The target is a YbaK/EbsC family protein from Bacillota.

Target sequence: MSSESVRKQFEEEGIADRIMTFDSSSATVELAAQDIGCAPAEICKTMAFDVDGRTVLICMAGDAKISNHAYKEKFHKKAKMLKGDEVAERTSHPIGGVCPFGLPEGCEVYLDESLKRFEYVYPACGSVNNAVKLTLAELEKYSGYQEWISVTSLPE

Starting minibinder: DYFNFDLNEPELRRFRAAHPEWSRAFARQNGFSLEEAERIVYQIFLDVFPPEDIADYLGDEDDQ

Backbone model:
């Protein structure tokens, strides 16, 4: 399903064998970190937002949370996640499996600066039980990102 | 039991009432029970938003 569009892209990029698949869910930061054996902060969580009808995906570190102030300065709207079936319809990915890969045309991808703290990050690959280990350069290469942004806060 | 998240049950109930379509879609898309889906989706939401902003999502959003 949505994992197939990611797998197709990764086959073309020569990295499909890097996709890790788990017997248990990786849909939350804590579950993903447990399945992978990485720090929760190294998880690359991707959230899909509606911005005046645009599908905006923001990739951020697992310990980062949306700053309403910074988000509103960037997008001029309060953060509003896509709802229910909108997620799959607009991103081709299920809730809990959203990632910046294998996306339909028109999706805008942004990478949050919280990710720059790490050599490796671990985004999902289109399902609630898979992930991939990427460097930041590989994330930039495969995500088709628009720009790096700063719309999160980190724990102190 | 480790699959039961230690969640604030009153907040979970308000979130479920405000955003029932997210939990239903998650359960349908991923093959979870509705009860498990409700808890996972709420935890995804908690992962993304700071605690001080949660109130905006717990029962005052009227989406459709």
């Amino acid at each position: 399903m949505s994992s197939e569009s990611v797998r197709k892209q990764f086959e073309e990029e020569g990295i499909a064998d890097r996709i890790m698949t788990f017997d248990s869910s990786s849909a939350t930061v804590e579950l993903a970190a447990q399945d992978i054996g990485c720090a929760p902060a190294e998880i690359c969580k991707t959230m899909a937002f509606d911005v005046d009808g645009r599908t905006v995906l923001i990739c951020m570190a697992g310990d980062a949370k949306i700053s309403n102030h910074a988000y509103k300065e960037k997008f001029h709207k309060k953060a509003k996640m896509l709802k229910g079936d909108e997620v799959a319809e607009r991103t081709s990915h299920p809730i809990g499996g959203v990632c910046p890969f294998g996306l339909p045309e028109g999706c805008e991808v942004y990478l949050d600066e919280s990710l720059k703290r790490f050599e490796y990050v671990y985004p999902a690959c289109g399902s609630v039980n898979n992930a991939v280990k990427l460097t930041l350069a590989e994330l930039e290469k495969y995500s088709g990102y628009q720009e790096w942004i700063s719309v999160t806060s980190l724990p102190e | 039991d480790y699959f039961n998240f230690d969640l604030n049950e009153p907040e979970l109930r308000r979130f479920r009432a405000a955003h029932p379509e997210w939990s239903r879609a998650f359960a349908r898309q991923n093959g979870f029970s509705l009860e498990e889906a409700e808890r996972i989706v709420y935890q995804i939401f908690l992962d993304v938003f700071p605690p001080e902003d949660i109130a905006d999502y717990l029962g005052d959003e009227d989406d459709q």

All structures and effects below are unverified predictions from a structural model.

## Variant 1

Combining Glu11Lys, Gln43Glu, Leu46Gln and Val48Tyr in the binder lowers predicted affinity. Tyr48 reaches more of the target than valine does, but Glu43 largely loses the packing on target Thr28, and binder Tyr57 loses its hydrogen bond to the target's Ala79 backbone. No single substitution can be blamed, and the starting design remains the current lead.

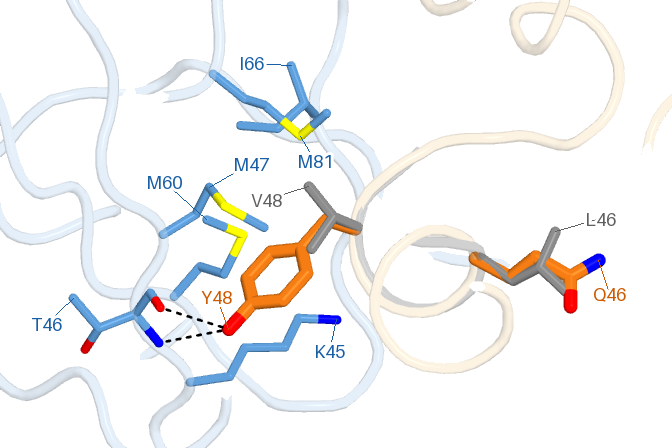
Val48Tyr and Leu46Gln, with old side chains in gray, new ones in orange, and target residues including Lys45, Thr46, Met47 and Met60 in blue. Only one of the repeated predictions is pictured each time, with dashes for its possible hydrogen bonds; only those that persist from model to model count as bonds in the text.

## Variant 2

With Val41Ile, Ile44Pro, Glu61Ala and Asp63Thr, predicted affinity is much lower, and the binder cannot be placed reliably. Proline is the likeliest culprit: it lacks the amide hydrogen needed within helix 2, and it replaces an isoleucine resting on target Ala27 and Met47.

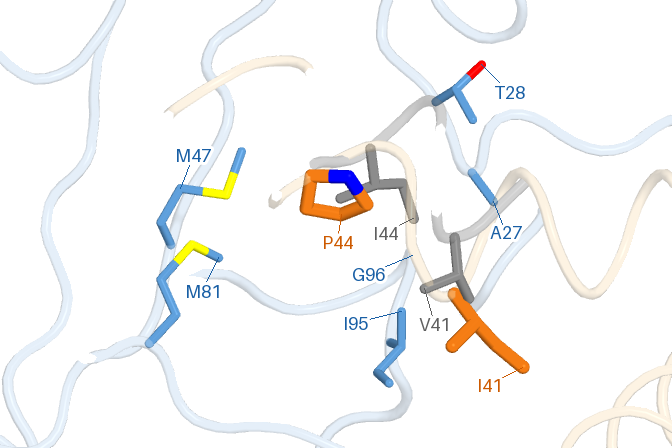
Ile44Pro and Val41Ile near target Ala27, Thr28, Met47 and Ile95.

## Variant 3

Predicted affinity is lower for Asn30His with Phe49Met. His30 keeps the hydrogen bond to the target's Ile95 backbone and adds contact with Pro94. The binder's Met49 still meets target Ile66 and Met81 but misses Ala79. A flexible chain may fill this spot less well than a ring, though either substitution could be responsible.

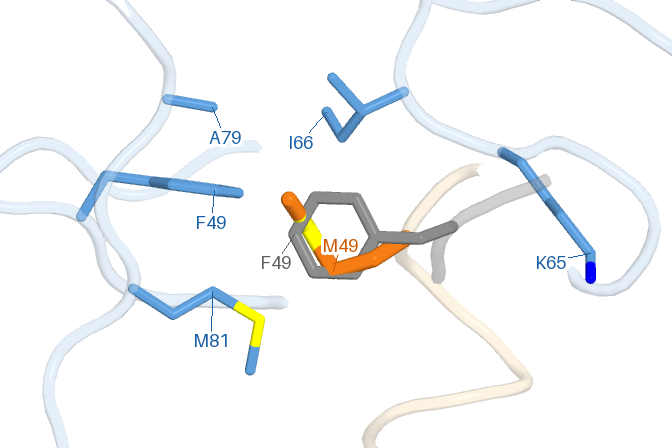
Phe49Met beside target Ile66, Ala79 and Met81.

## Variant 4

Phe26Arg and Asp56Leu together give much lower predicted affinity. The binder's Phe26 covers a nonpolar patch of target Ala27, Ile95 and Val128, whereas arginine engages only Ile95, taking up a backbone hydrogen bond that binder Asn30 loses. Leu56 also forfeits the salt bridge to target Lys78.

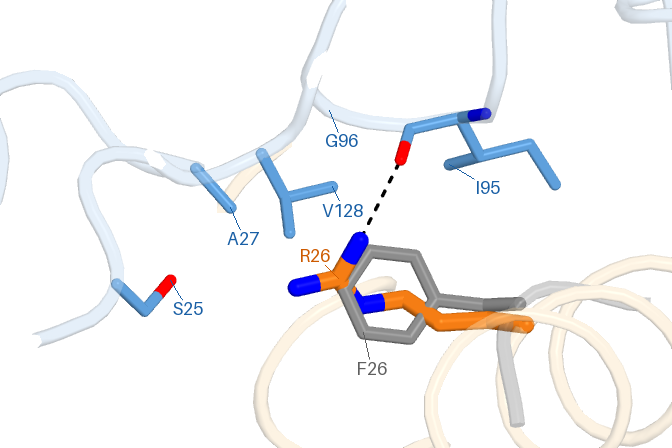
Phe26Arg among target Ala27, Ile95 and Val128.

## Variant 5

Phe26Ile alone lowers predicted affinity. Isoleucine is nonpolar too, yet it touches only target Ile95. Again, binder Asn30 loses its hydrogen bond and binder Ile44 leaves target Ala27. The broad ring apparently both covers the patch and seats its neighbours.

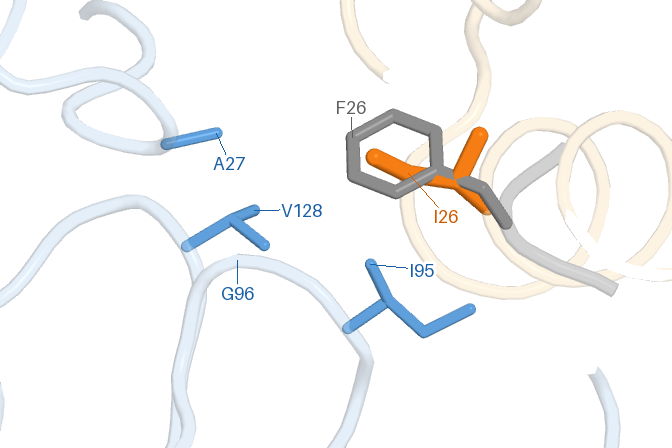
Phe26Ile with target Ala27, Ile95, Gly96 and Val128.

## Variant 6

For Leu46Phe with Asp47Asn, predicted affinity is much lower. Both positions keep their backbone hydrogen bonds, but Asn47 loses the packing on target Val29 and the hydrogen bond to its backbone. A carboxylate suits the exposed amide groups at the start of a helix, where Val29 lies, so losing the charge plausibly matters, although Phe46 may contribute.

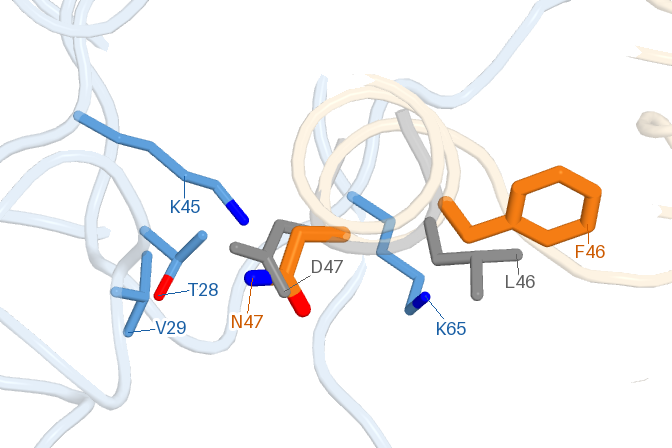
Asp47Asn and Leu46Phe near target Thr28, Val29, Lys45 and Lys65.

## Variant 7

Val48Tyr on its own raises predicted affinity, and this becomes the current lead. Valine packs only on target Met47. Tyrosine extends across Lys45, Thr46, Met47 and Met60 and hydrogen-bonds to the Thr46 backbone, while preserving the main-chain bond with Ile66. It seems to fill room that valine leaves empty. The loss in variant 1 therefore probably comes from the accompanying substitutions.

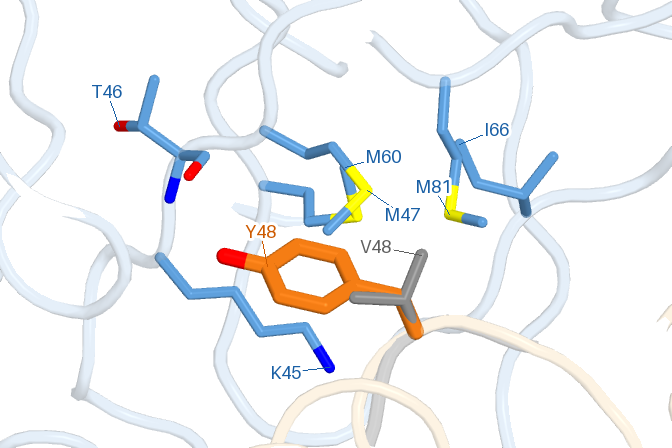
Val48Tyr against target Lys45, Thr46, Met47, Met60 and Ile66.

## Variant 8

Predicted affinity is higher again with Pro20Glu and Phe32Tyr, and both are carried forward. Glu20 has no persistent target contact, and Tyr32, like phenylalanine, only grazes target Ser25 and Val128. However, binder Glu21 now packs on target Lys83 and hydrogen-bonds to the backbone of Gly84 and Asp85. Removing the adjacent proline may let helix 1 settle there, but the pair is not tested separately.

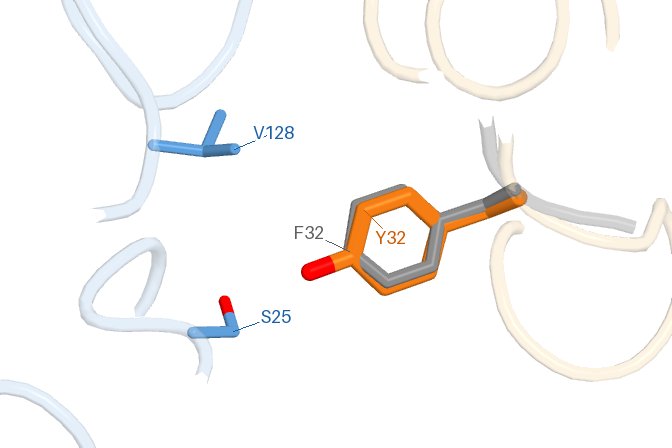
Phe32Tyr near target Ser25 and Val128.

## Variant 9

Tyr57Asn with Glu61Asp leaves predicted affinity about the same. In the current lead, Tyr57 packs on target Phe49, Ile66, Asn68, Ala79 and Met81. Asparagine gives up that packing, but keeps the hydrogen bonds to Asn68 and Met81 and adds one to the Ala79 backbone. Asp61 forms a salt bridge with target Lys78. Polar gains may offset the lost packing, and neither substitution is kept.

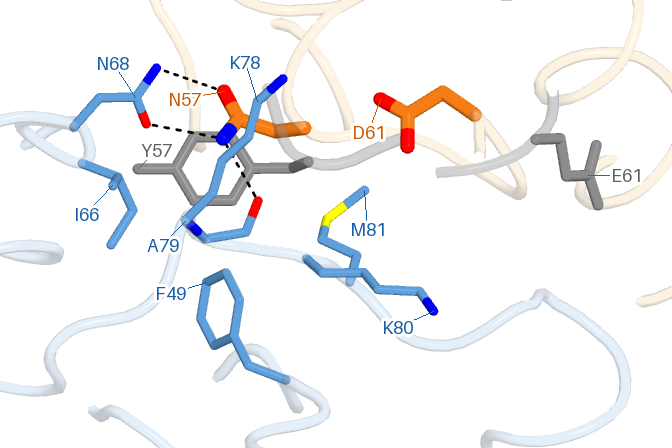
Tyr57Asn and Glu61Asp near target Asn68, Lys78, Ala79 and Met81.

## Variant 10

Predicted affinity is essentially unchanged by Phe49Tyr in the binder. The new ring stays on target Met81 but loses the target's Ile66 and Phe49. The hydroxyl appears tolerated without finding a partner, and the current lead stands.

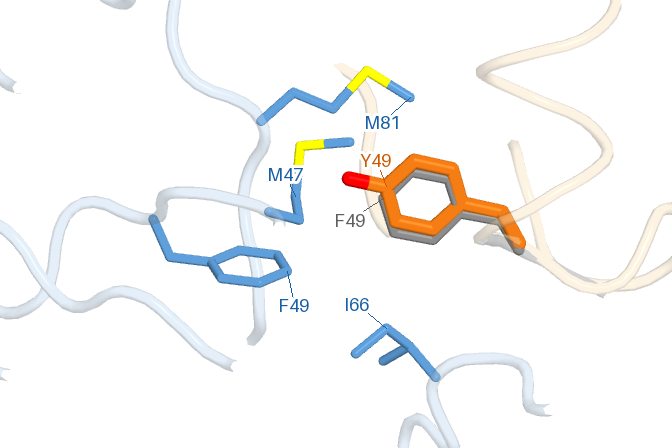
The binder's Phe49Tyr beside target Met47, Phe49, Ile66 and Met81.

## Variant 11

Tyr57Asn alone yields similar predicted affinity and is not adopted. It again trades ring packing for a hydrogen bond to the target's Ala79 backbone, while binder Leu58 settles onto target Met81. The salt bridge from Asp61 in variant 9 is evidently not needed to compensate.

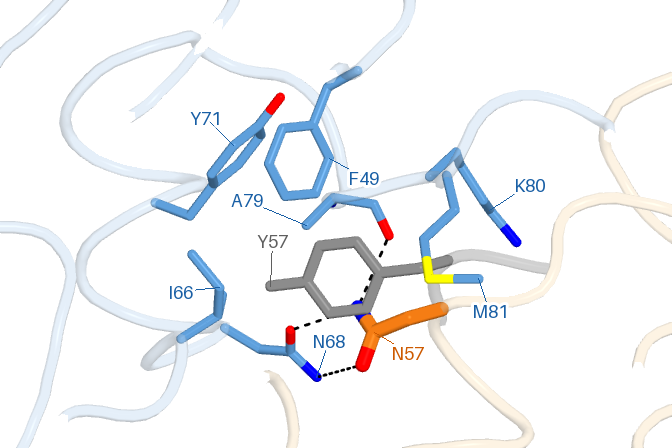
Tyr57Asn among target Phe49, Ile66, Asn68, Ala79 and Met81.

## Variant 12

Together, Glu11Lys, Phe49Tyr, Ile54Leu and Leu58Ile give higher predicted affinity, and all enter the current lead. Ile58 packs on target Met81, which leucine only brushes. Binder Tyr48 now reaches that methionine too, and Tyr49 holds both it and target Ile66. Lys11 and Leu54 make no lasting target contact. Closer packing around Met81 could explain the gain, but no substitution can be credited individually.

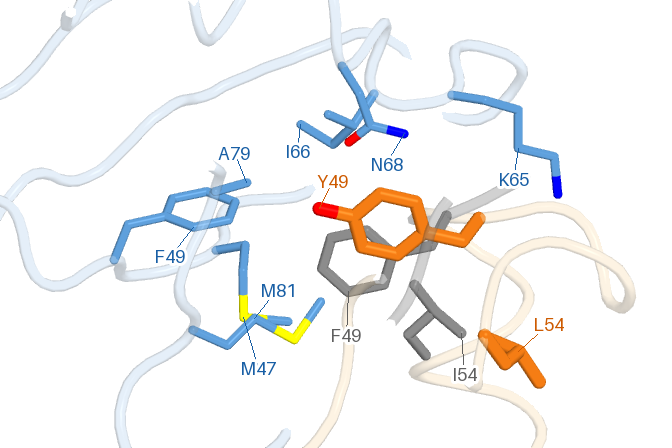
Phe49Tyr and Ile54Leu near target Ile66, Asn68, Ala79 and Met81.

## Variant 13

In this new background, Tyr57Asn again makes little difference to predicted affinity. Packing on target Asn68 and Lys78 gives way to a hydrogen bond with Asn68. Tyrosine stays, though its ring appears dispensable.

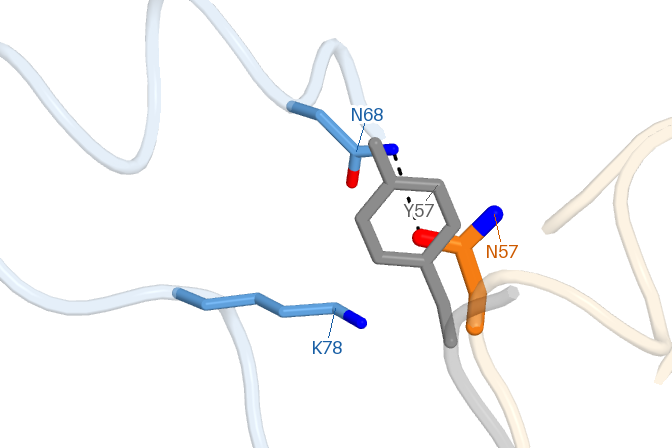
Tyr57Asn beside target Asn68 and Lys78.

## Variant 14

Predicted affinity is much lower with Ile44Tyr and Asp60Glu. Ile44 lightly touches target Ala27, Thr28, Met47, Ile95 and Gly96, while tyrosine packs only on Met47. The binder's N-terminus gains contacts, but its Glu21 loses hold of target Gly84 and Asp85, suggesting that the bulky ring shifts the binder. Glu60 loses only a faint contact with target Lys83 and seems the less likely cause.

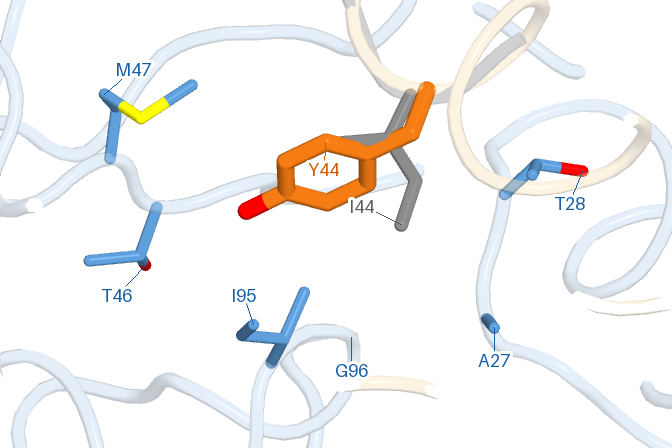
Ile44Tyr among target Ala27, Thr28, Met47, Ile95 and Gly96.

## Variant 15

Asp47Leu with Tyr48Glu makes predicted affinity much lower and leaves no dependable binding geometry. Leucine's side chain cannot hydrogen-bond to the target's Val29 backbone, and glutamate would put a charge where the ring lies against target methionines. Either mismatch could be damaging.

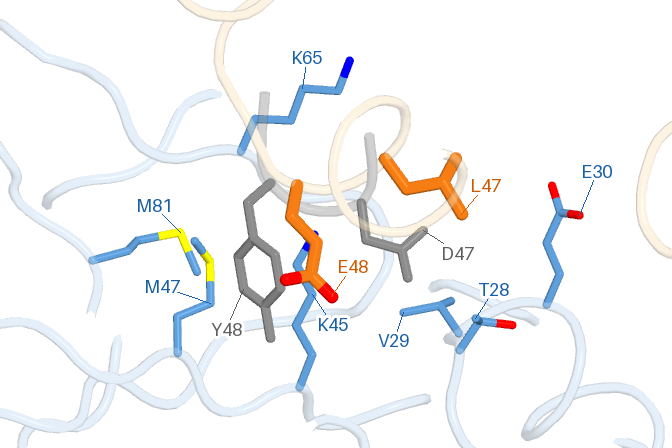
Tyr48Glu and Asp47Leu near target Val29, Lys45, Met47 and Met81.

## Variant 16

The combination of Ile40Gln, Tyr48Leu, Asp56Ile and Tyr57Phe has lower predicted affinity. Leu48 retains target Lys45, Met47 and Met60, but loses Met81 and both the packing and hydrogen bond at Thr46. Ile56 drops the backbone bond to target Lys78. New contacts from Gln40 to target Ser25 and Leu31, and from Phe57 to target Ala79 and Met81, apparently fail to compensate.

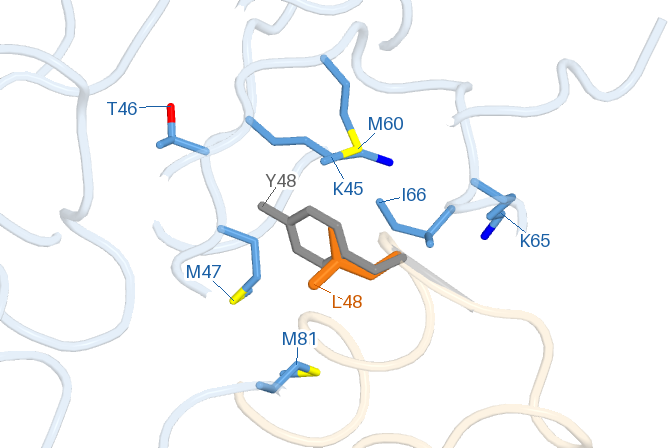
Tyr48Leu with target Lys45, Thr46, Met47, Met60 and Met81.

## Variant 17

Glu61Asp has no appreciable effect on predicted affinity and is not kept. Neither side chain holds a stable target contact, and the salt bridge to target Lys78 from variant 9 does not recur.

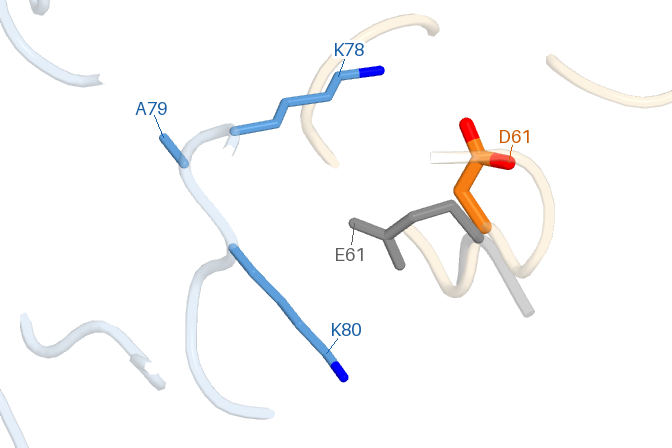
Glu61Asp near target Lys78, Ala79 and Lys80.

## Variant 18

With Ala18Ser, predicted affinity is about the same, so the current lead is retained. This helix 1 position stays clear of the target with either residue.

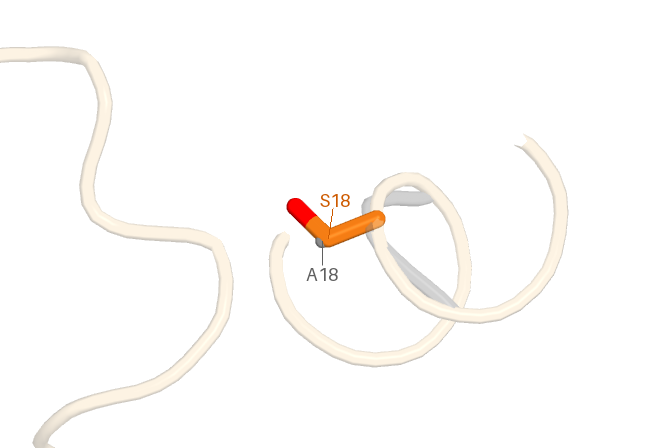
Ala18Ser, with no target residue close enough to be drawn.

## The final design and its interface

The best design overall is variant 12, which carries Glu11Lys, Pro20Glu, Phe32Tyr, Val48Tyr, Phe49Tyr, Ile54Leu and Leu58Ile. Its interface is modelled with confidence, and its predicted affinity is much higher than the starting design's.

Final sequence: DYFNFDLNEPKLRRFRAAHEEWSRAFARQNGYSLEEAERIVYQIFLDYYPPEDLADYIGDEDDQ

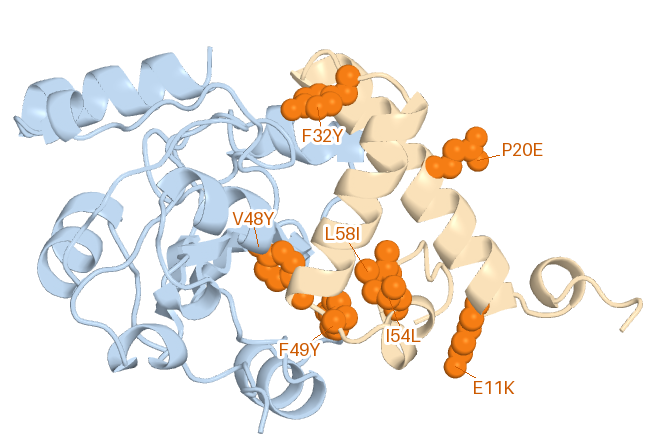
The final complex, with the target in pale blue, the binder in pale orange and side chains that differ from the start as orange spheres.

The predictions favor aromatic side chains on the target's nonpolar patches. The clearest cases are binder Tyr48, spanning target Met47, Met60 and Met81 while bonding to the Thr46 backbone, and binder Phe26, covering target Ala27, Ile95 and Val128. Either phenylalanine or tyrosine serves at binder position 49. Binder Trp22, never varied, and Ile58 complete the packing around target Met81.

Around these, the predictions favor hydrogen bonds to the target's backbone: binder Asp47 to Val29, Glu21 to Gly84 and Asp85, and Gln29 and Asn30 to Ile95. Main-chain bonds from binder residues 46 to 48 secure helix 2, and binder Arg28 forms a salt bridge with target Asp85. Binder positions 18, 57 and 61 tolerate the substitutions tried singly.

The predictions argue against replacing the rings at binder positions 26 and 48 with smaller or charged side chains. With less certainty, because these substitutions come in combinations, they also disfavor removing the carboxylate at 47 or putting proline or a bulky ring at 44.